# Designing an antibody Fv against an HPt domain

The target is an HPt domain-containing protein from Anaerolineae.

Target sequence: MIIDPSALESYREIMGDEADEFIADILETYLSDSINLLATLDEALSSGSVDKFVRAAHTLKSTSATVGAQQVSSLAANLEKRGQSENLSDLASDTVQIRKEYEQAAAQLKELFL

Starting Fv, with heavy (H:) and light (L:) chains each numbered sequentially: VH: DVQLQESGPSLVKPSQTLSLTCSVTGDYKSRLLMSWIRKFPGNRLEYMGYVRISGKAKYNPSLKSRISITRDTSKNQYYLDLNSVTTEDTATYYCANLGMDYWGQGTLVTVSA VL: DIVLTQSPATLSVTPGNSVSLSCRASQSIGRSLHWYQQKSHESPRLLIKFASELVSGIPSRFSGSGSGTDFTLSINSVETEDFGMYFCQQNKSLPWTFGGGTKLEIK

Nothing here is measured: every structure and outcome is a computed prediction.

## The heavy-chain loops and their light-chain neighbors

Following H:Ser54→Asn, the Fv is predicted to bind about as tightly as the starting design, our reference. This CDR-H2 serine hydrogen-bonds to the target's Asp25 and rests against Thr29 (target residues carry no prefix). Asparagine, also small and polar, keeps both contacts and adds a hydrogen bond to Thr29, to no evident benefit. Serine stays.

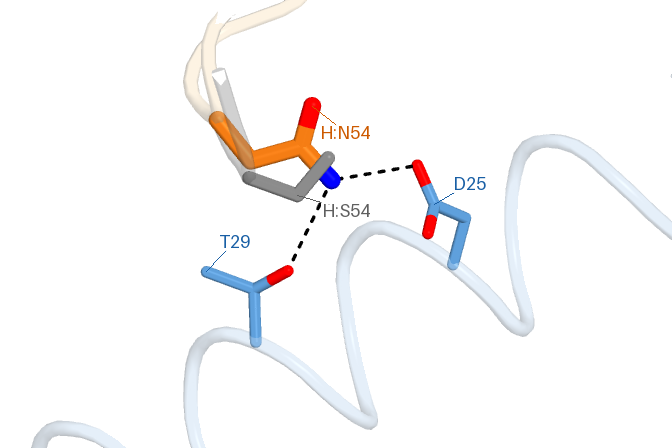
H:Ser54→Asn beside Asp25 and Thr29, with the old side chain in gray, the new in orange and target residues in blue. Here and below, any dashes link polar atoms that lie close in one sampled model; the text goes by what most predictions agree on, which may be fewer bonds.

The next variant combines H:Arg31→Phe, H:Leu33→Tyr, H:Arg52→Asn and H:Ser54→Asn, and is predicted to bind more weakly. H:Tyr33 extends its packing to Ile26, but H:Phe31 abandons arginine's hydrogen bond to Ser62, H:Asn52 loses the Glu21 salt bridge and Phe22 packing, and H:Asn54 bonds to Thr29 instead of Asp25. The losses may outweigh the gain, though no single replacement can be blamed.

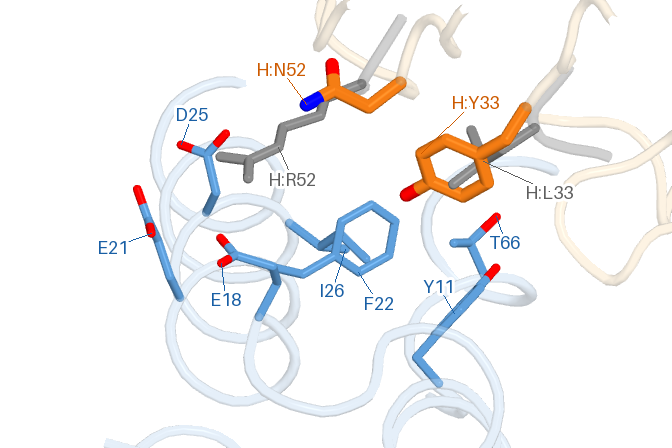
H:Leu33→Tyr and H:Arg52→Asn among Tyr11, Glu21, Phe22, Asp25 and Ile26.

With H:Ser54→His, L:Phe50→Lys, L:Ser93→Lys and L:Trp96→Ile, the modeled complex is greatly destabilized. No reliable placement emerges, so the new contacts are unknown. Removing the rings that lie against Glu13 (L:Phe50) and against Ile14 and Met15 (L:Trp96) is one plausible cause.

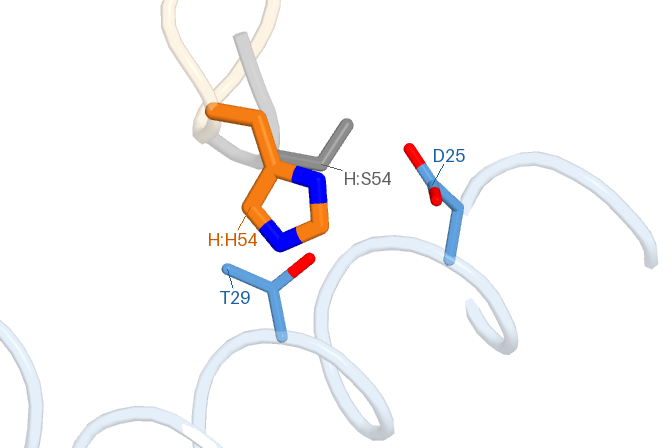
H:Ser54→His with Asp25 and Thr29.

Trying H:Leu33→Tyr alone, in CDR-H1, raises predicted binding. Leucine packs on Tyr11 and Phe22, whereas tyrosine meets Met15 and Phe22, hydrophobic partners well suited to a broad ring. The Fv also shifts, bringing H:Tyr28 onto Ser62 and Thr63 and H:Lys29 onto Thr66, so the benefit may come partly from the new seating. This becomes the reference.

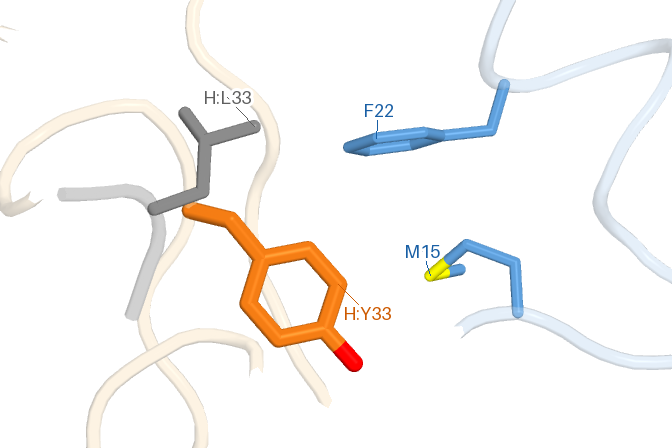
H:Leu33→Tyr against Met15 and Phe22, with the old binder laid onto the new pose.

For H:Arg52→Ile, H:Ile53→Gln, L:Lys92→Arg and L:Ser93→Asn together, expected affinity falls sharply. The light chain keeps its hold on Asp17 and adds a hydrogen bond there, while H:Gln53, like isoleucine, only brushes Thr29. However, H:Ile52 cannot form arginine's salt bridges to Glu18 and Glu21, and the new H:Tyr28 and H:Lys29 contacts disappear. The damage probably lies on the heavy-chain side.

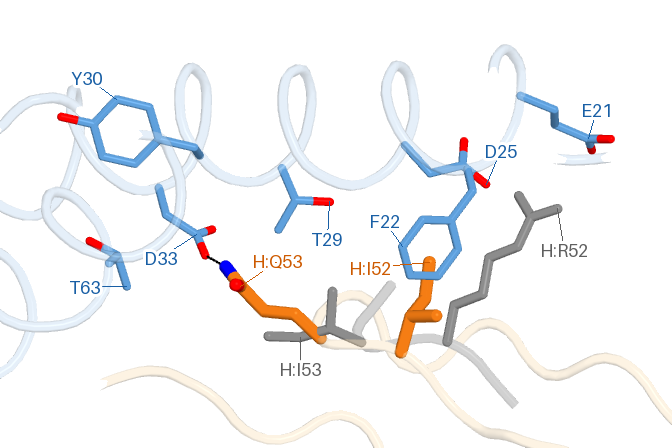
H:Arg52→Ile and H:Ile53→Gln near Glu21, Phe22, Asp25 and Thr29.

Set against the reference, H:Ser54→Asp is inferior in predicted binding. Serine's hydroxyl can donate a hydrogen bond to Asp25; a charged aspartate cannot, and likely repels it. The bond vanishes, leaving only a glancing touch on Thr29, and nearby H:Arg52 loses its bridge to Glu18.

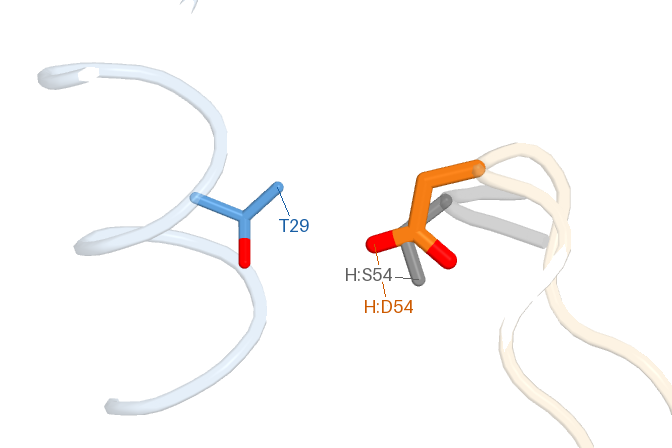
H:Ser54→Asp near Thr29, with the old binder laid onto the new pose.

After H:Tyr28→Phe, the Fv is expected to bind less tightly. Tyrosine lies across Ser62, Thr63 and Thr66, while phenylalanine retains only Thr63. The rings differ by just a hydroxyl, which suggests that its reach and polarity suit this hydroxyl-rich patch.

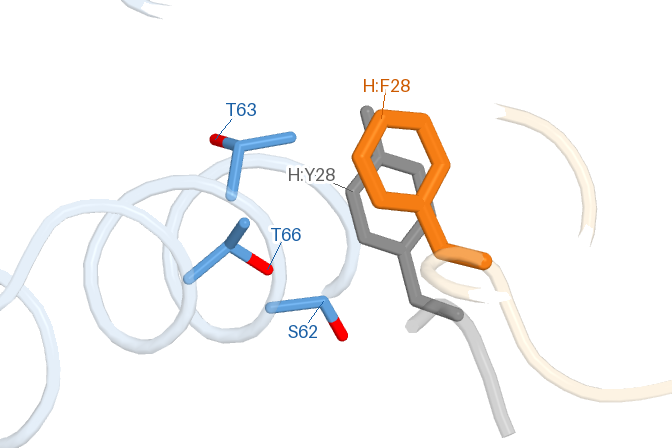
H:Tyr28→Phe beside Ser62, Thr63 and Thr66.

## CDR-L3 and the heavy-chain contacts around Phe22

The L:Ser93→Lys variant is computed to bind about as strongly as the reference. A positive charge near Asp17 might seem useful, but lysine, like serine, only grazes it, perhaps because neighboring L:Lys92 already supplies the salt bridge. The replacement is not kept.

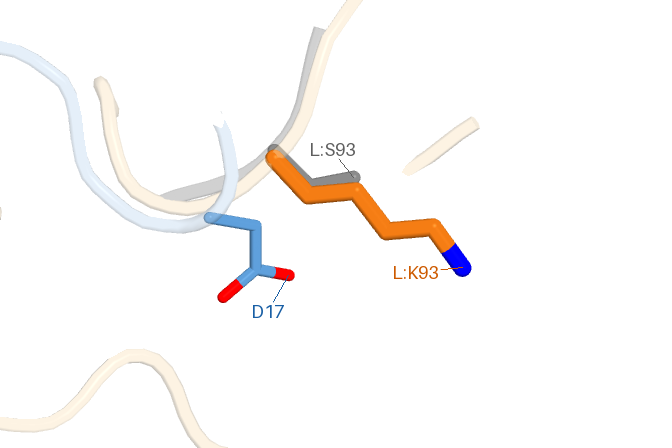
L:Ser93→Lys next to Asp17.

Modeling H:Arg52→His, L:Phe50→Trp, L:Asn91→Thr and L:Leu94→Ser strongly destabilizes the complex. L:Trp50 gains a hydrogen bond to the Glu13 backbone, and L:Ser94 trades packing on Glu18 for a hydrogen bond. Yet L:Thr91 loses asparagine's bonds to the Glu13 and Ile14 backbone, H:His52 leaves Glu18, Glu21 and Phe22, and H:Ser54 releases Asp25. The new bonds apparently cannot make up for the old ones.

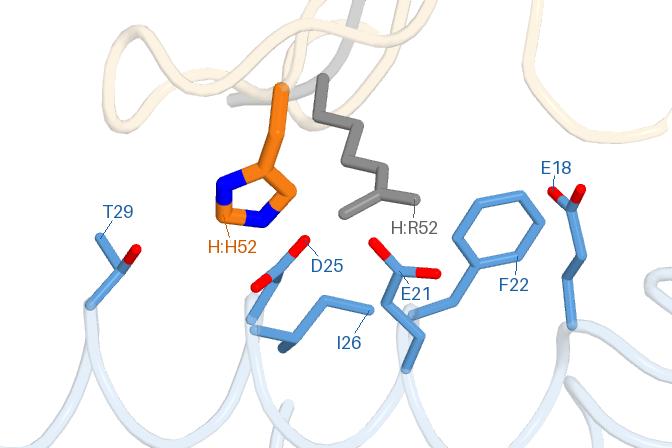
H:Arg52→His among Glu18, Glu21, Phe22, Asp25, Ile26 and Thr29.

With H:Leu32→His, predicted binding drops. Leucine only skims Tyr11 and Thr66, and histidine makes no lasting contact. The wider effect is that H:Tyr28 slips off Ser62 and Thr63, and H:Lys29 off Thr66, hinting that leucine helps position CDR-H1.

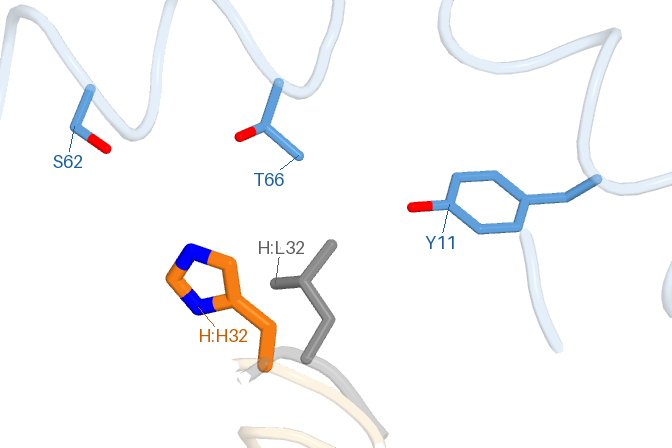
H:Leu32→His near Tyr11, Ser62 and Thr66.

The CDR-H3 replacement H:Leu98→Gly lifts expected affinity. This is surprising, since leucine packs on Tyr11, Ile14 and Phe22, and glycine has no steady contact. Removing the bulk may let other loops settle: H:Leu32 now packs on Tyr11 and Ile26, and H:Lys56 on Asp25, although CDR-H1 gives up some contact with Ser62 and Thr66. This variant is the new reference.

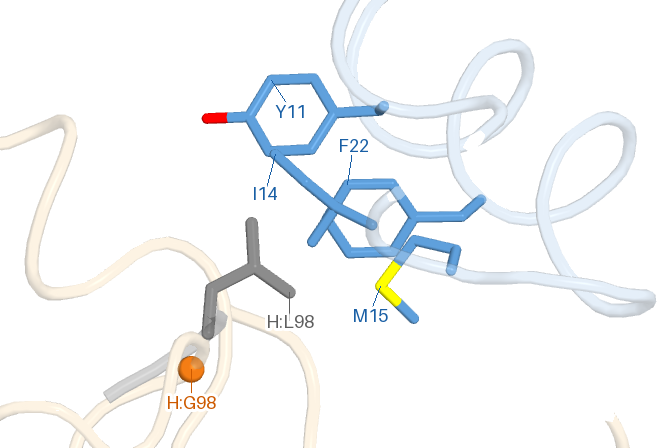
H:Leu98→Gly facing Tyr11, Ile14, Met15 and Phe22.

## CDR-H2 and the region around Glu13

Combining H:Tyr50→Ile, H:Arg52→Tyr, L:Arg31→Leu and L:Phe50→Glu gives predicted binding superior to the reference. H:Ile50 keeps the Met15 contact, and H:Tyr52 packs on Phe22 and Asp25 without arginine's salt bridges. Nearby, H:Ile53 settles on Thr29 and H:Ser54 adds a backbone hydrogen bond to Asp25.

The light-chain contacts do not explain the gain: L:Leu31 gives up a salt bridge to Glu13, and L:Glu50 puts a like charge beside it. A closer CDR-H2 fit may compensate, but no replacement can be credited alone. All four enter the reference.

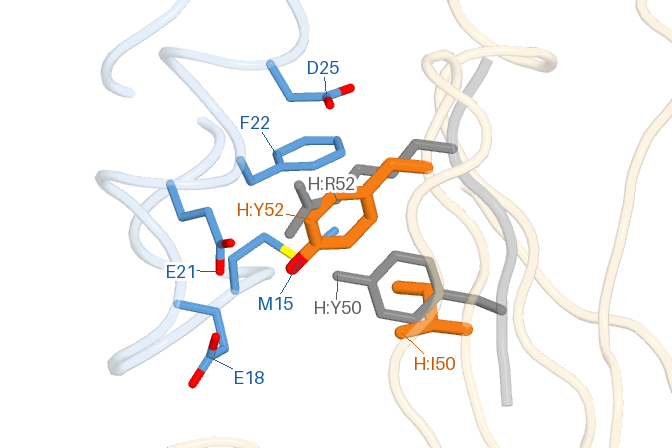
H:Arg52→Tyr and H:Tyr50→Ile around Met15, Glu21, Phe22 and Asp25.

Following H:Tyr52→Leu, the Fv is predicted to bind less tightly. Leucine still packs on Phe22 and Asp25, while H:Ile50 moves from Met15 to Phe22. These similar contacts explain little, though tyrosine's flat ring may cover the surface better.

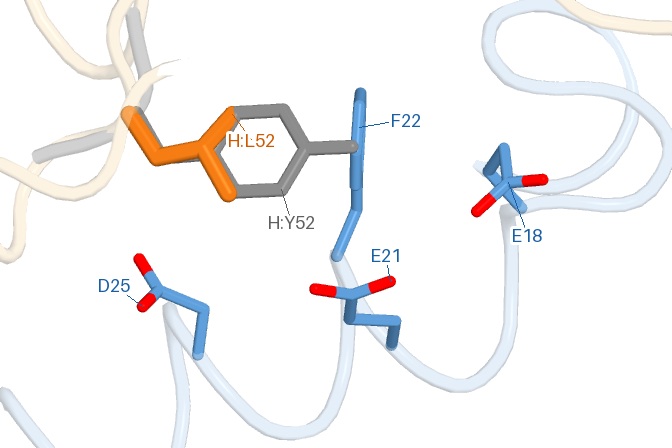
H:Tyr52→Leu by Glu18, Glu21, Phe22 and Asp25.

A variant carrying H:Lys29→Ile, H:Tyr33→Leu, H:Tyr52→Arg and L:Asn91→Thr is computed to bind far more weakly. The pose shifts: H:Ile29 loosens from Thr66, H:Leu33 swaps Ile14 for Tyr11, and L:Thr91 bonds to the backbone of Ile14 but no longer Glu13. H:Arg52 regains the Glu21 salt bridge as H:Lys56 loses it. The charge clash between L:Glu50 and Glu13 disappears, but that does not rescue the combination.

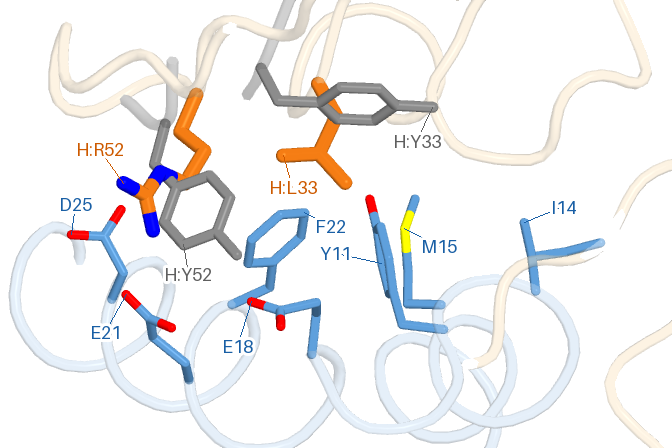
H:Tyr52→Arg and H:Tyr33→Leu among Tyr11, Ile14, Met15, Glu21 and Phe22.

## The Asp17 loop and the neighboring helices

When L:Ser93→Thr is modeled, the complex is essentially unaffected. Threonine turns serine's faint contact with Asp17 into a hydrogen bond, which may be worth little if it merely replaces one to water. The reference stands.

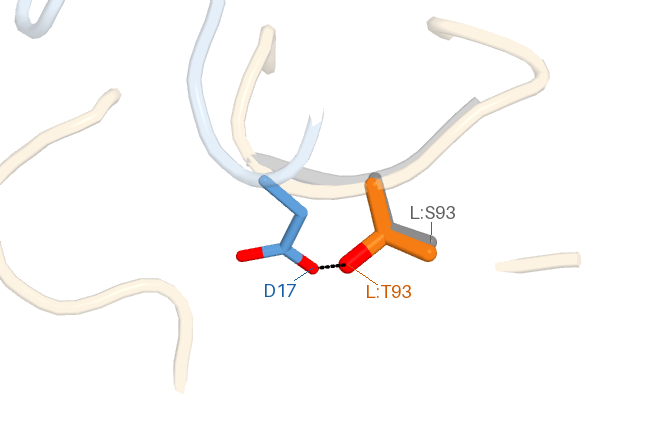
L:Ser93→Thr beside Asp17.

With H:Tyr28→Phe, H:Leu32→Phe, H:Tyr52→Glu and L:Asn91→Pro, predicted binding drops steeply. In a shifted pose, H:Phe28 leaves the target, H:Phe32 moves from Tyr11 and Ile26 to Ala65 and Thr66, and H:Glu52 brings a negative charge to an acidic helix. L:Pro91 gains a backbone bond to Gly16 but lacks the side-chain amide that held Glu13 and Ile14. Any of these could contribute.

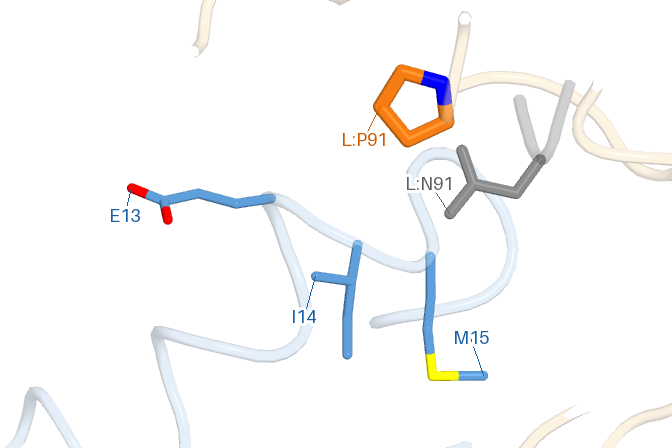
L:Asn91→Pro against Glu13, Ile14 and Met15.

Expected affinity is much lower with H:Leu32→Pro, H:Tyr52→Phe, H:Ile53→Leu and H:Ser54→Ala. H:Phe52 and H:Leu53 preserve the local packing, but H:Ala54 loses the hydrogen bonding to Asp25. H:Pro32 keeps Ile26 and drops Tyr11, while H:Tyr28 and H:Lys29 lift off the threonines, possibly because proline reshapes their loop.

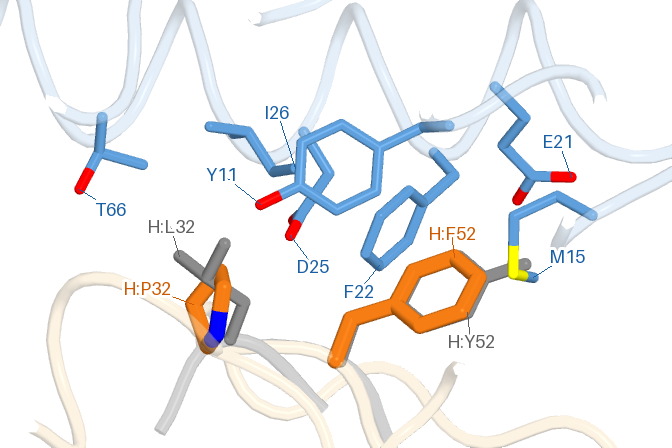
H:Tyr52→Phe and H:Leu32→Pro near Tyr11, Met15, Phe22, Asp25 and Ile26.

Compared with the reference, L:Leu94→Val is practically indistinguishable in predicted binding. Both side chains pack on Glu18, so the shorter one seems sufficient. Leucine is retained.

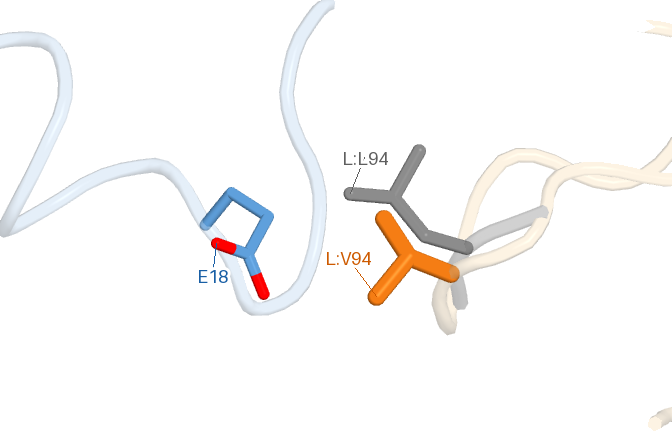
L:Leu94→Val against Glu18.

## The whole interface

The best design carries H:Leu33→Tyr, H:Tyr50→Ile, H:Arg52→Tyr, H:Leu98→Gly, L:Arg31→Leu and L:Phe50→Glu. It is predicted to bind far better than the starting Fv, with a confidently modeled interface.

Final sequence: VH: DVQLQESGPSLVKPSQTLSLTCSVTGDYKSRLYMSWIRKFPGNRLEYMGIVYISGKAKYNPSLKSRISITRDTSKNQYYLDLNSVTTEDTATYYCANGGMDYWGQGTLVTVSA VL: DIVLTQSPATLSVTPGNSVSLSCRASQSIGLSLHWYQQKSHESPRLLIKEASELVSGIPSRFSGSGSGTDFTLSINSVETEDFGMYFCQQNKSLPWTFGGGTKLEIK

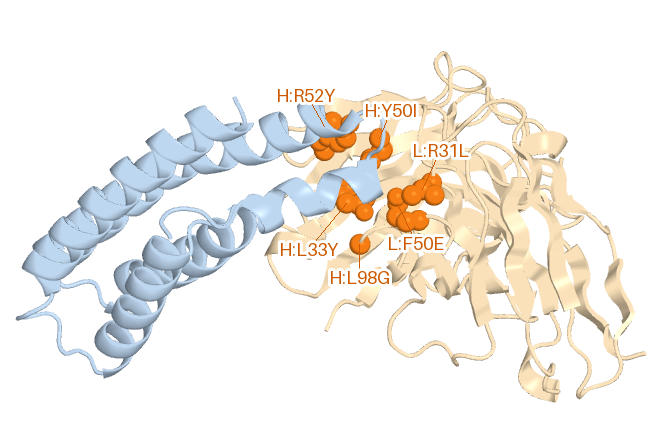
The whole final complex, with the target in pale blue, the binder in pale orange and side chains that differ from the start as orange spheres.

The predictions favor covering the hydrophobic patch of Ile14, Met15 and Phe22 with tyrosines at H:33 and H:52, supported by H:Ile50 and L:Trp96. More bulk is not always helpful, since glycine beats leucine at H:98. Alongside, they favor leucine at H:32 against Tyr11 and Ile26, and tyrosine at H:28 over Thr63 and Thr66.

Around that patch, the favored design offers polar partners: a small, neutral hydrogen-bond donor at H:54 for Asp25, L:Asn91 for the Glu13 and Ile14 backbone, L:Lys92 for Asp17, and H:Lys56 and H:Lys58 for the Glu18 and Glu21 region. L:93 and L:94 tolerate modest changes.

The predictions argue against aspartate at H:54, phenylalanine at H:28, histidine at H:32 and leucine at H:52. Replacing L:Asn91 also looks risky, though it is only tested in combinations. Above all, they favor keeping the loops seated together over adding an isolated hydrogen bond or charge.